Client: The target is an ankyrin repeat domain-containing protein from Planctomycetaceae.

Target sequence: MNYDDLFLSLDDSNGVKELQQFIAEGGDLQQVHSVSGWSLLHSACEHQNKSLICALAEADGRLLNTRAACGYPPIFQALDIDIDGAIQTGHQMTFETTRLMLELGADSKMRDQEQRTLRELAQVYGDLVVAEFDKFVAPLL

Starting minibinder: MSKPKTFEEYVERRFDKSIENMKEGNKELKWSKERKERVVGSASIRILRMAKEAGAKDLPEYIKEKLEEFLNQ

Computed backbone of the complex, before any changes:
Amino acid sequence: MNYDDLFLSLDDSNGVKELQQFIAEGGDLQQVHSVSGWSLLHSACEHQNKSLICALAEADGRLLNTRAACGYPPIFQALDIDIDGAIQTGHQMTFETTRLMLELGADSKMRDQEQRTLRELAQVYGDLVVAEFDKFVAPLL
Amino acid sequence: MSKPKTFEEYVERRFDKSIENMKEGNKELKWSKERKERVVGSASIRILRMAKEAGAKDLPEYIKEKLEEFLNQ
């Protein structure tokens, strides 16, 4: 299985098994999808798949800070989906994916491709989101 | 469900799940118009950005149409 095919399959029920097989075959996880430029960890963050995030970080800890082709770090993907997911569902904004990435050792001082900090990304969503960020994420920075 | 064949198909499936979640949330919580506008605004920022990055020609307009339909329910 090539990397781009693995990338597209990670969200389905066999994704972890296919990841394990790719690793066992000596596959290099330090790649990005040829079209999107996302790493496997960017995709795992987008799906808020905590098991897959943990599996990827365990397999290759360098992924925690491997930028997408456009320069976007994976923890920024996690933050963006934590905010957007809470807004879409009306649930409390707890930042569980972002906090997991920090607990796994993601570099909290990275800037995105627009030179924003994590807090500055939260500011794109407005003052109420920043207040929740300061409550749930800032203590871990 | 079968694997997506392209990144554009991946983004479309991601959007379809997002709009389904929004509809389910609104059904359960009976969101005000202001709340629905905020949720649509947030989804537009993230999903349209992904569609642009995928190079999709028609997907951004499809996404806009579906979000507008949700607002007008």

Consultant: All structures and outcomes here are computed predictions, untested by experiment.

Client: Binder R38, in helix 2, grazes target I87. How does R38K fare against the starting design?

Consultant: About equally, by prediction, so the start remains the parent. Lysine brushes target L128 instead, apparently trading one marginal contact for another.

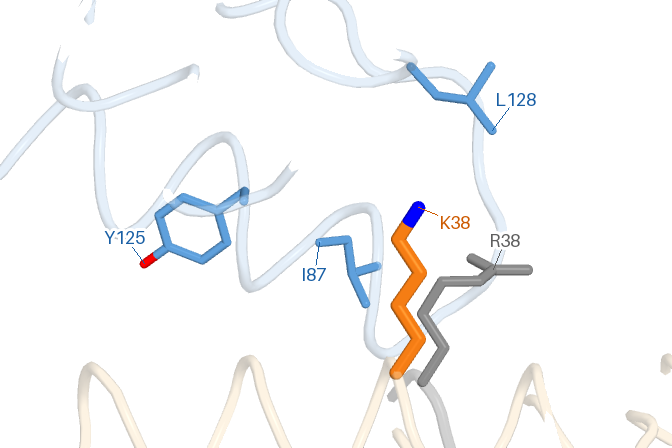
R38K, with the old side chain gray, the new one orange, and target I87, Y125 and L128 blue. Here and below, any dashes link polar atoms that lie close in one sampled model; the text counts only contacts that most of the models share.

Client: Is R38F, at that same position, likely to strengthen binding?

Consultant: Yes, likely by a lot, and this mutant becomes the parent. The ring only skims target V124 and Y125, but the binder shifts and its R14 gains a hydrogen bond to target H47. The benefit may lie in the overall fit.

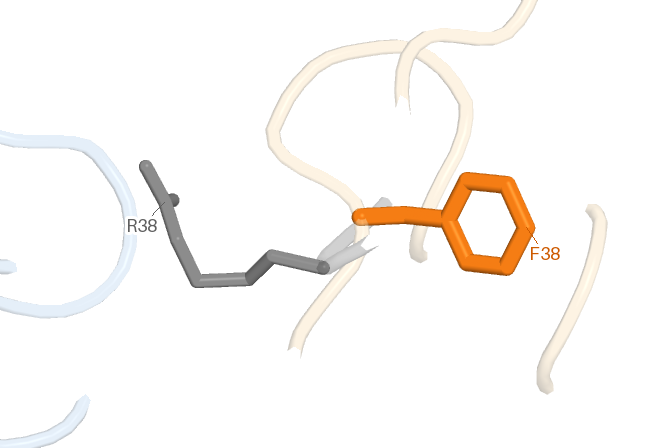
R38F, with the old binder superimposed on the new pose.

Client: Binder R14, in helix 1, forms a salt bridge with target E46 and hydrogen-bonds to its backbone and to target H47. Does R14A tend to improve or spoil binding?

Consultant: It is predicted to spoil it badly. Alanine keeps no steady contact and the pose moves, suggesting that arginine's charge and reach anchor this helix.

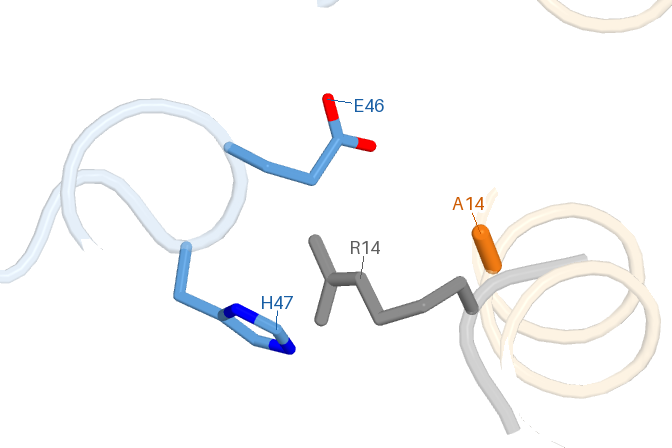
R14A beside target E46 and H47.

Client: Binder F38 skims target V124 and Y125. Does F38L undermine what the parent does well?

Consultant: Yes, predicted binding falls sharply. Leucine grazes target I87 and Y125 in a shifted pose. Hydrophobicity alone seems insufficient, so the ring's shape may matter.

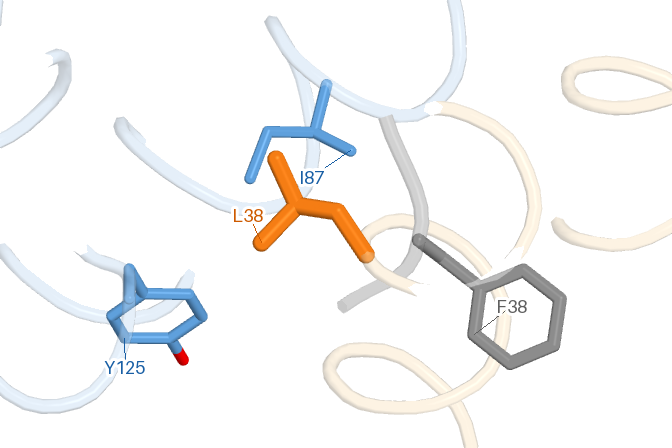
F38L near target I87 and Y125, with the old binder superimposed on the new pose.

Client: Binder K27, in helix 1, rests against target Q88. Which way does K27S shift affinity?

Consultant: Downward; it likely drops steeply. The mutant cannot be placed reliably on the target. Serine may sacrifice both reach and helix stability.

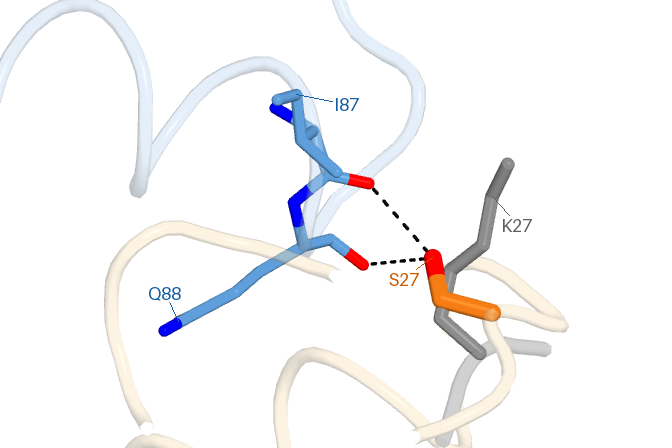
K27S beside target I87 and Q88.

Client: Binder R14 holds target E46 and H47, while binder G25, in helix 1, brushes target Q88, T89 and G90. If the parent acquires R14T and G25L, where does binding move?

Consultant: Far downward, most likely, with no dependable pose. Losing arginine could be enough, given R14A, so the effect of G25L is unknown.

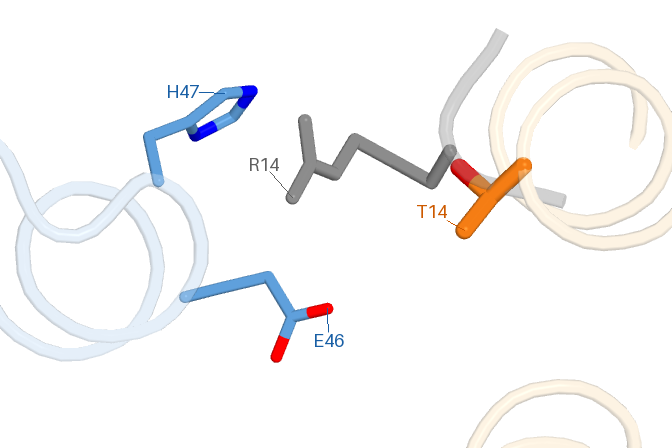
R14T beside target E46 and H47.

Client: In binder helix 2, the G41 backbone hydrogen-bonds to target D84, and binder E53 has no steady partner. How does G41N with E53D fare?

Consultant: Far better in the predictions, making it the parent. In a shifted pose, binder D53 hydrogen-bonds to target W38, N41 grazes target V124, and F38 settles against target I87. Better seating may explain the gain, but neither mutation can be credited alone.

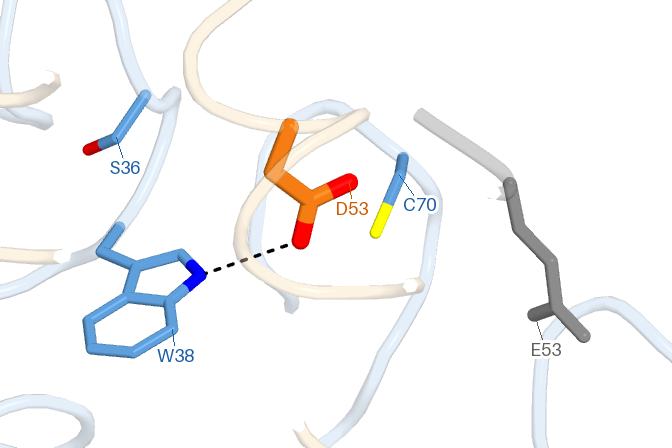
E53D near target S36, W38 and C70, with the old binder superimposed on the new pose.

Client: Binder loop residue W31 lightly touches target I87 through G90, and D53 bonds to target W38. Is W31N with D53N likely to strengthen binding?

Consultant: No, it probably weakens it greatly. Binder N31 has no steady contact, and N53 lies against target C70 without the hydrogen bond. Losing either that bond or the bulky tryptophan could be responsible.

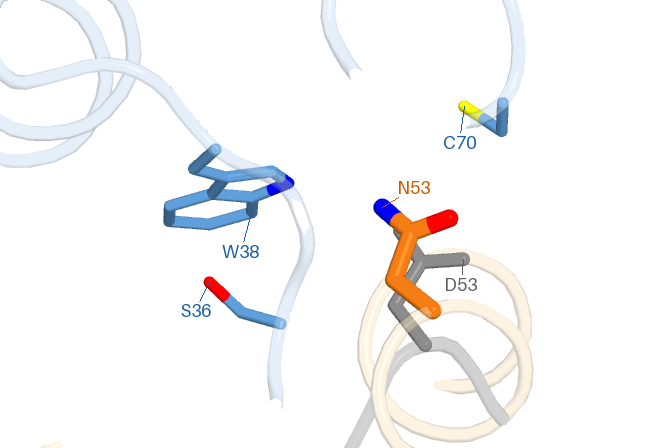
D53N beside target S36, W38 and C70.

Client: In binder helix 2, R35 grazes target I87 and G90, the A43 backbone bonds to target D84, I47 lacks steady contact, and D53 bonds to target W38. Do R35E, A43S, I47F and D53E together improve or spoil binding?

Consultant: They are predicted to improve it, and all join the parent. Binder E53 keeps the bond while nestling against target W38 and C70, S43 retains its backbone bond, F47 brushes target D84, and E35 has no steady partner. The added packing may help, though individual contributions are unresolved.

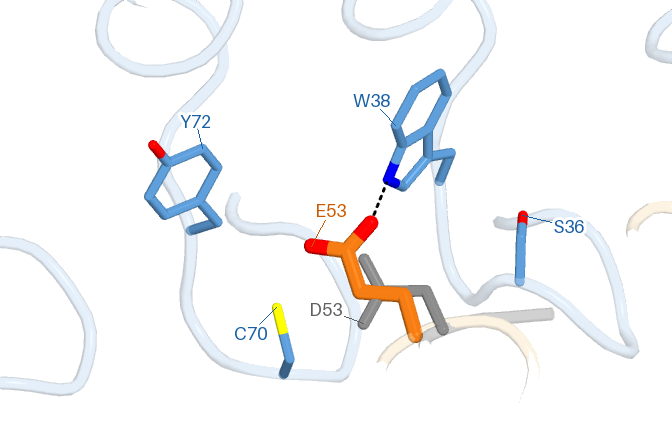
D53E beside target S36, W38, C70 and Y72.

Client: Binder G25 now just reaches target T89. Does G25A undermine the parent?

Consultant: No, it builds on it with better predicted binding and becomes the parent. Alanine sits against target T89. Its methyl plausibly fills a small gap while steadying the helix.

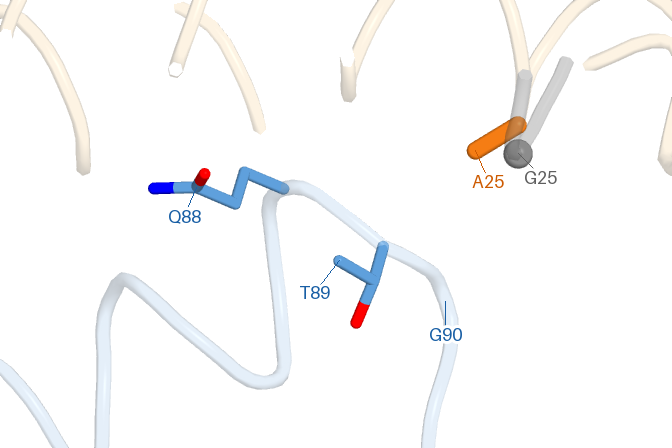
G25A beside target Q88, T89 and G90.

Client: Binder F7, in helix 1, nests among target F7, H33, S36 and W38. Binder V39, in helix 2, meets target I87. Which way do F7L and V39F shift affinity?

Consultant: Sharply downward, most likely, and no reliable pose emerges. Leucine may underfill the aromatic patch, or phenylalanine may crowd target I87.

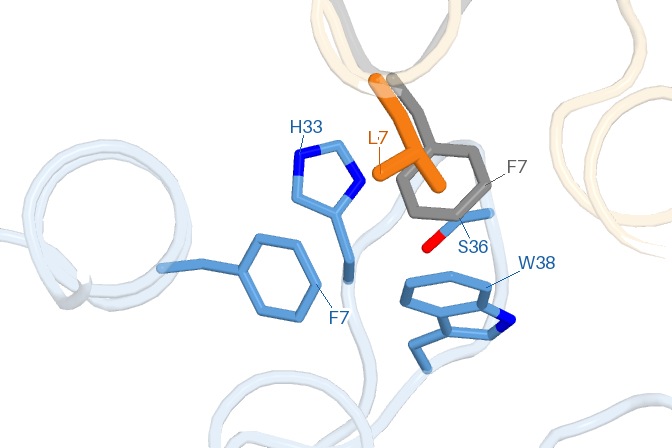
F7L beside target F7, H33, S36 and W38.

Client: Binder loop residues P4 and T6 touch target L8, the latter faintly. Binder R14 holds target E46 and H47, and M22, in helix 1, contacts target Q88, backbone hydrogen bond included. Where would P4L, T6M, R14K and M22H move binding?

Consultant: Far downward, most likely. Both loop positions lose contact. Binder K14 keeps the salt bridge and H22 still touches target Q88, but both lose their bonds to the target backbone. Charge alone may not replace arginine, although the blame could be shared.

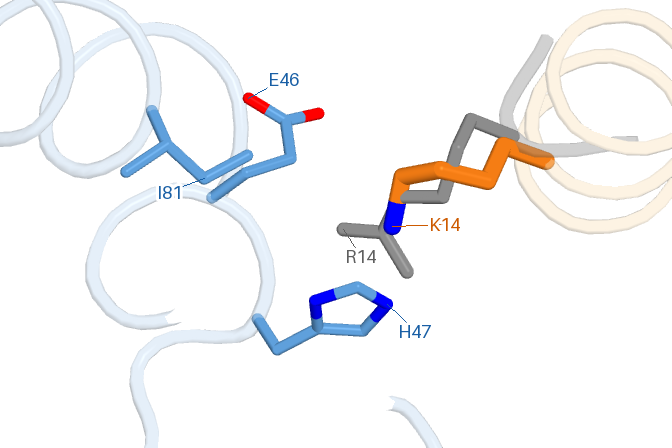
R14K beside target E46, H47 and I81.

Client: In binder helix 2, R46 forms salt bridges with target E46 and D84, while R49 engages target Y72, Q77 and D80. How does R46Y with R49L fare?

Consultant: Far worse, by prediction. Tyrosine hydrogen-bonds to target E46 and Q77, but leucine finds no steady partner and both positions lose their salt bridges. This acidic patch appears to want positive charge.

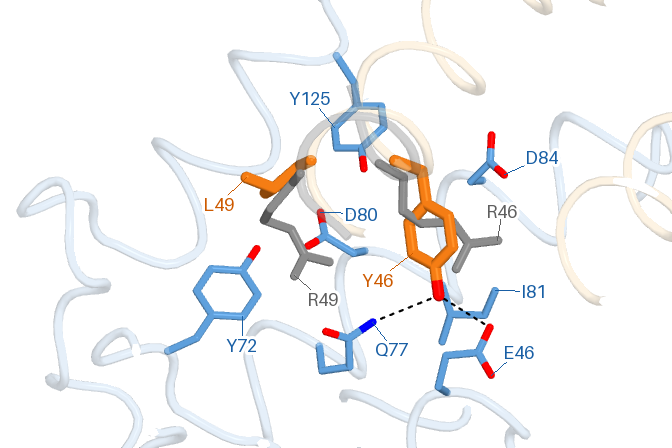
R46Y and R49L among target E46, Y72, Q77, D80 and D84.

Client: Binder F7 occupies the aromatic patch. Binder S42, in helix 2, hydrogen-bonds to target D84 and touches target I87 and Y125. Is F7W with S42T likely to strengthen binding?

Consultant: No, it probably weakens it severely. Tryptophan keeps the old neighbors and adds target V35, while threonine loses the hydrogen bond. Extra bulk at either site may disturb the fit.

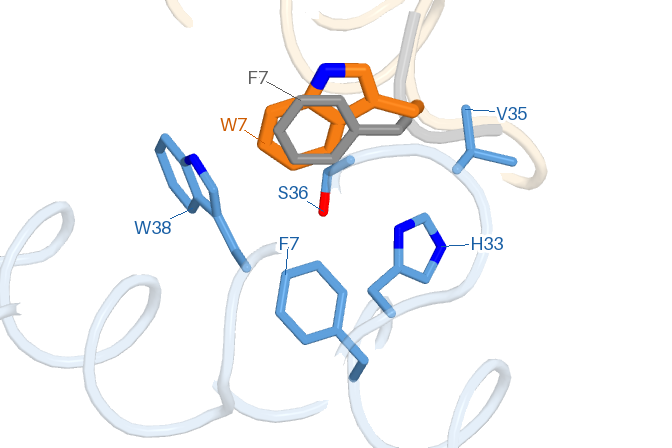
F7W beside target F7, H33, V35, S36 and W38.

Client: Binder Y10, in helix 1, lies against target L8, W38 and H47, hydrogen-bonding to the histidine. Does Y10S improve or spoil binding?

Consultant: It seems to do neither in the predictions, so the parent stays. Serine finds a hydrogen bond to target D11, which may offset the lost ring.

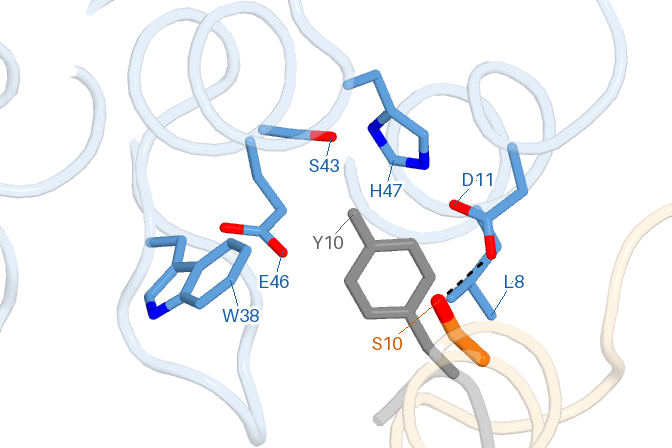
Y10S near target L8, D11, W38 and H47.

Client: Binder L29, in helix 1, hardly reaches target G90. Does L29A undermine the parent?

Consultant: No, predicted binding keeps pace, though the mutation is not carried forward. Alanine has no steady contact, suggesting that leucine's light touch contributes little.

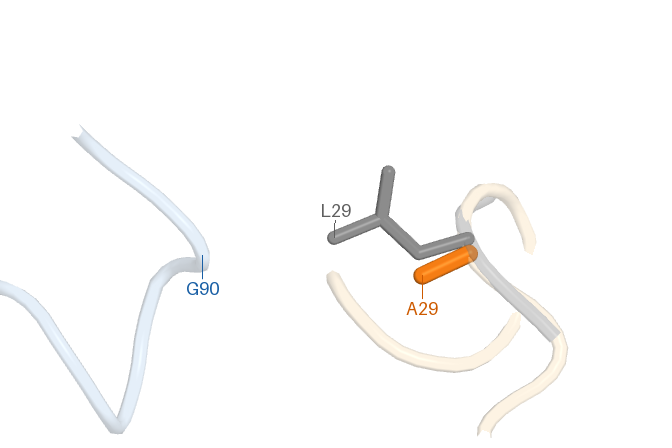
L29A beside target G90.

Client: Binder S42 bonds to target D84. Which way does S42Y shift affinity?

Consultant: Downward; it likely drops a long way. Tyrosine still touches target I87 and Y125, but both this position and binder S43 lose their hydrogen bonds to target D84. The ring probably prevents a close approach.

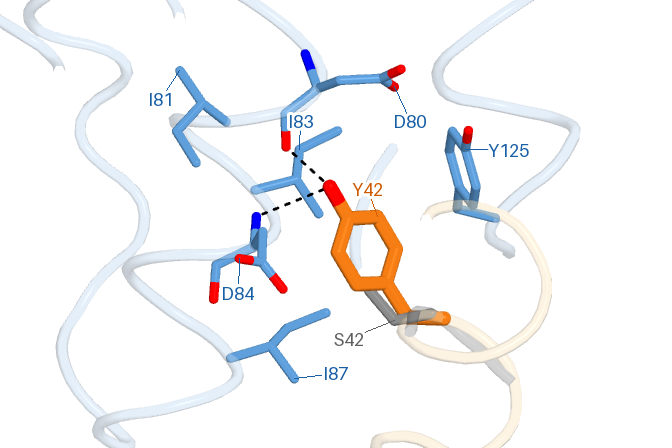
S42Y near target D84, I87 and Y125.

Client: Binder Y10 contacts target L8, W38 and H47. If the parent acquires Y10A, where does binding move?

Consultant: Downward, most likely. Alanine makes no steady contact. Since serine is tolerated, losing the ring seems affordable when a new hydrogen bond compensates.

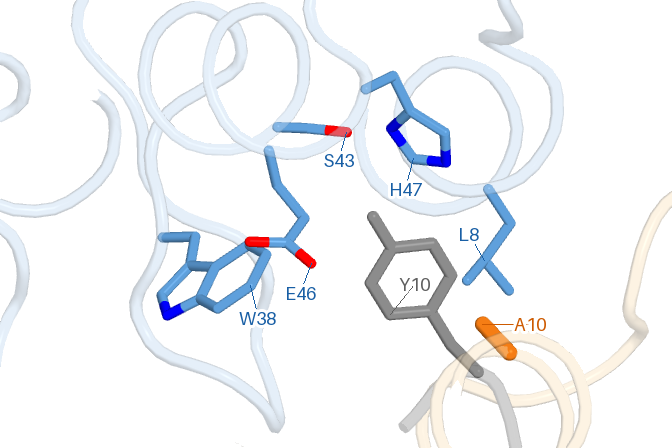
Y10A near target L8, W38 and H47.

Client: Binder V39 leans on target I87. How does V39I fare?

Consultant: Far worse, by prediction. Isoleucine meets the same residue, and the scattered contact changes elsewhere do not clearly explain so large a loss.

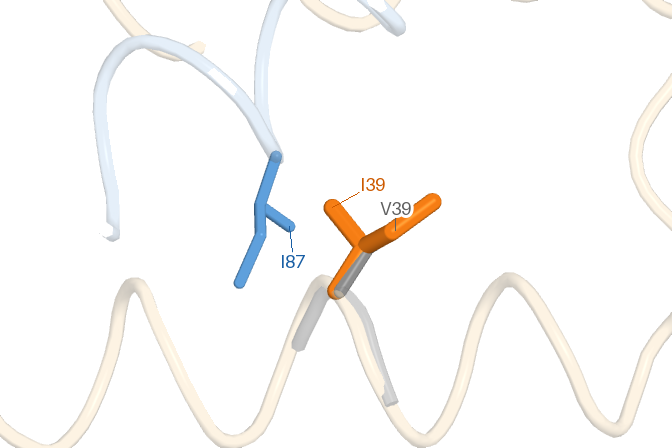
V39I beside target I87.

Client: Which design is best overall?

Consultant: The parent carrying G25A, R35E, R38F, G41N, A43S and I47F, with position 53 back at glutamate. Its interface is modelled confidently, and it is predicted to bind far better than the start.

Final sequence: MSKPKTFEEYVERRFDKSIENMKEANKELKWSKEEKEFVVNSSSIRFLRMAKEAGAKDLPEYIKEKLEEFLNQ

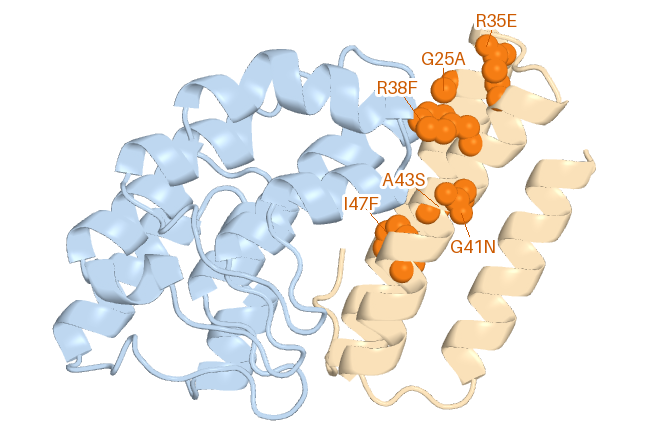
The final complex, with the target pale blue, the binder pale orange, and side chains that differ from the start as orange spheres.

Client: What does this target want from a binder?

Consultant: The predictions favor arginines at binder positions 14, 46 and 49, facing the acidic target residues E46, D80 and D84, and a small serine at binder 42 to hydrogen-bond to target D84.

Around that polar center, they favor closely fitted nonpolar groups on the binder: phenylalanine at 38 and valine at 39 against target I87, and alanine at 25 against target T89. Lysine is preferred to serine at binder 27, and binder 10 does well with a hydrogen-bonding tyrosine or serine. Phenylalanine at binder 7 and an acidic residue at binder 53 appear to suit the area around target W38, although that evidence, like the case for binder R46 and R49, comes from combined mutations.

The predictions argue against removing the anchoring arginines, replacing binder F38 with leucine, trimming binder Y10 to alanine, or adding bulk at binder 39 or 42.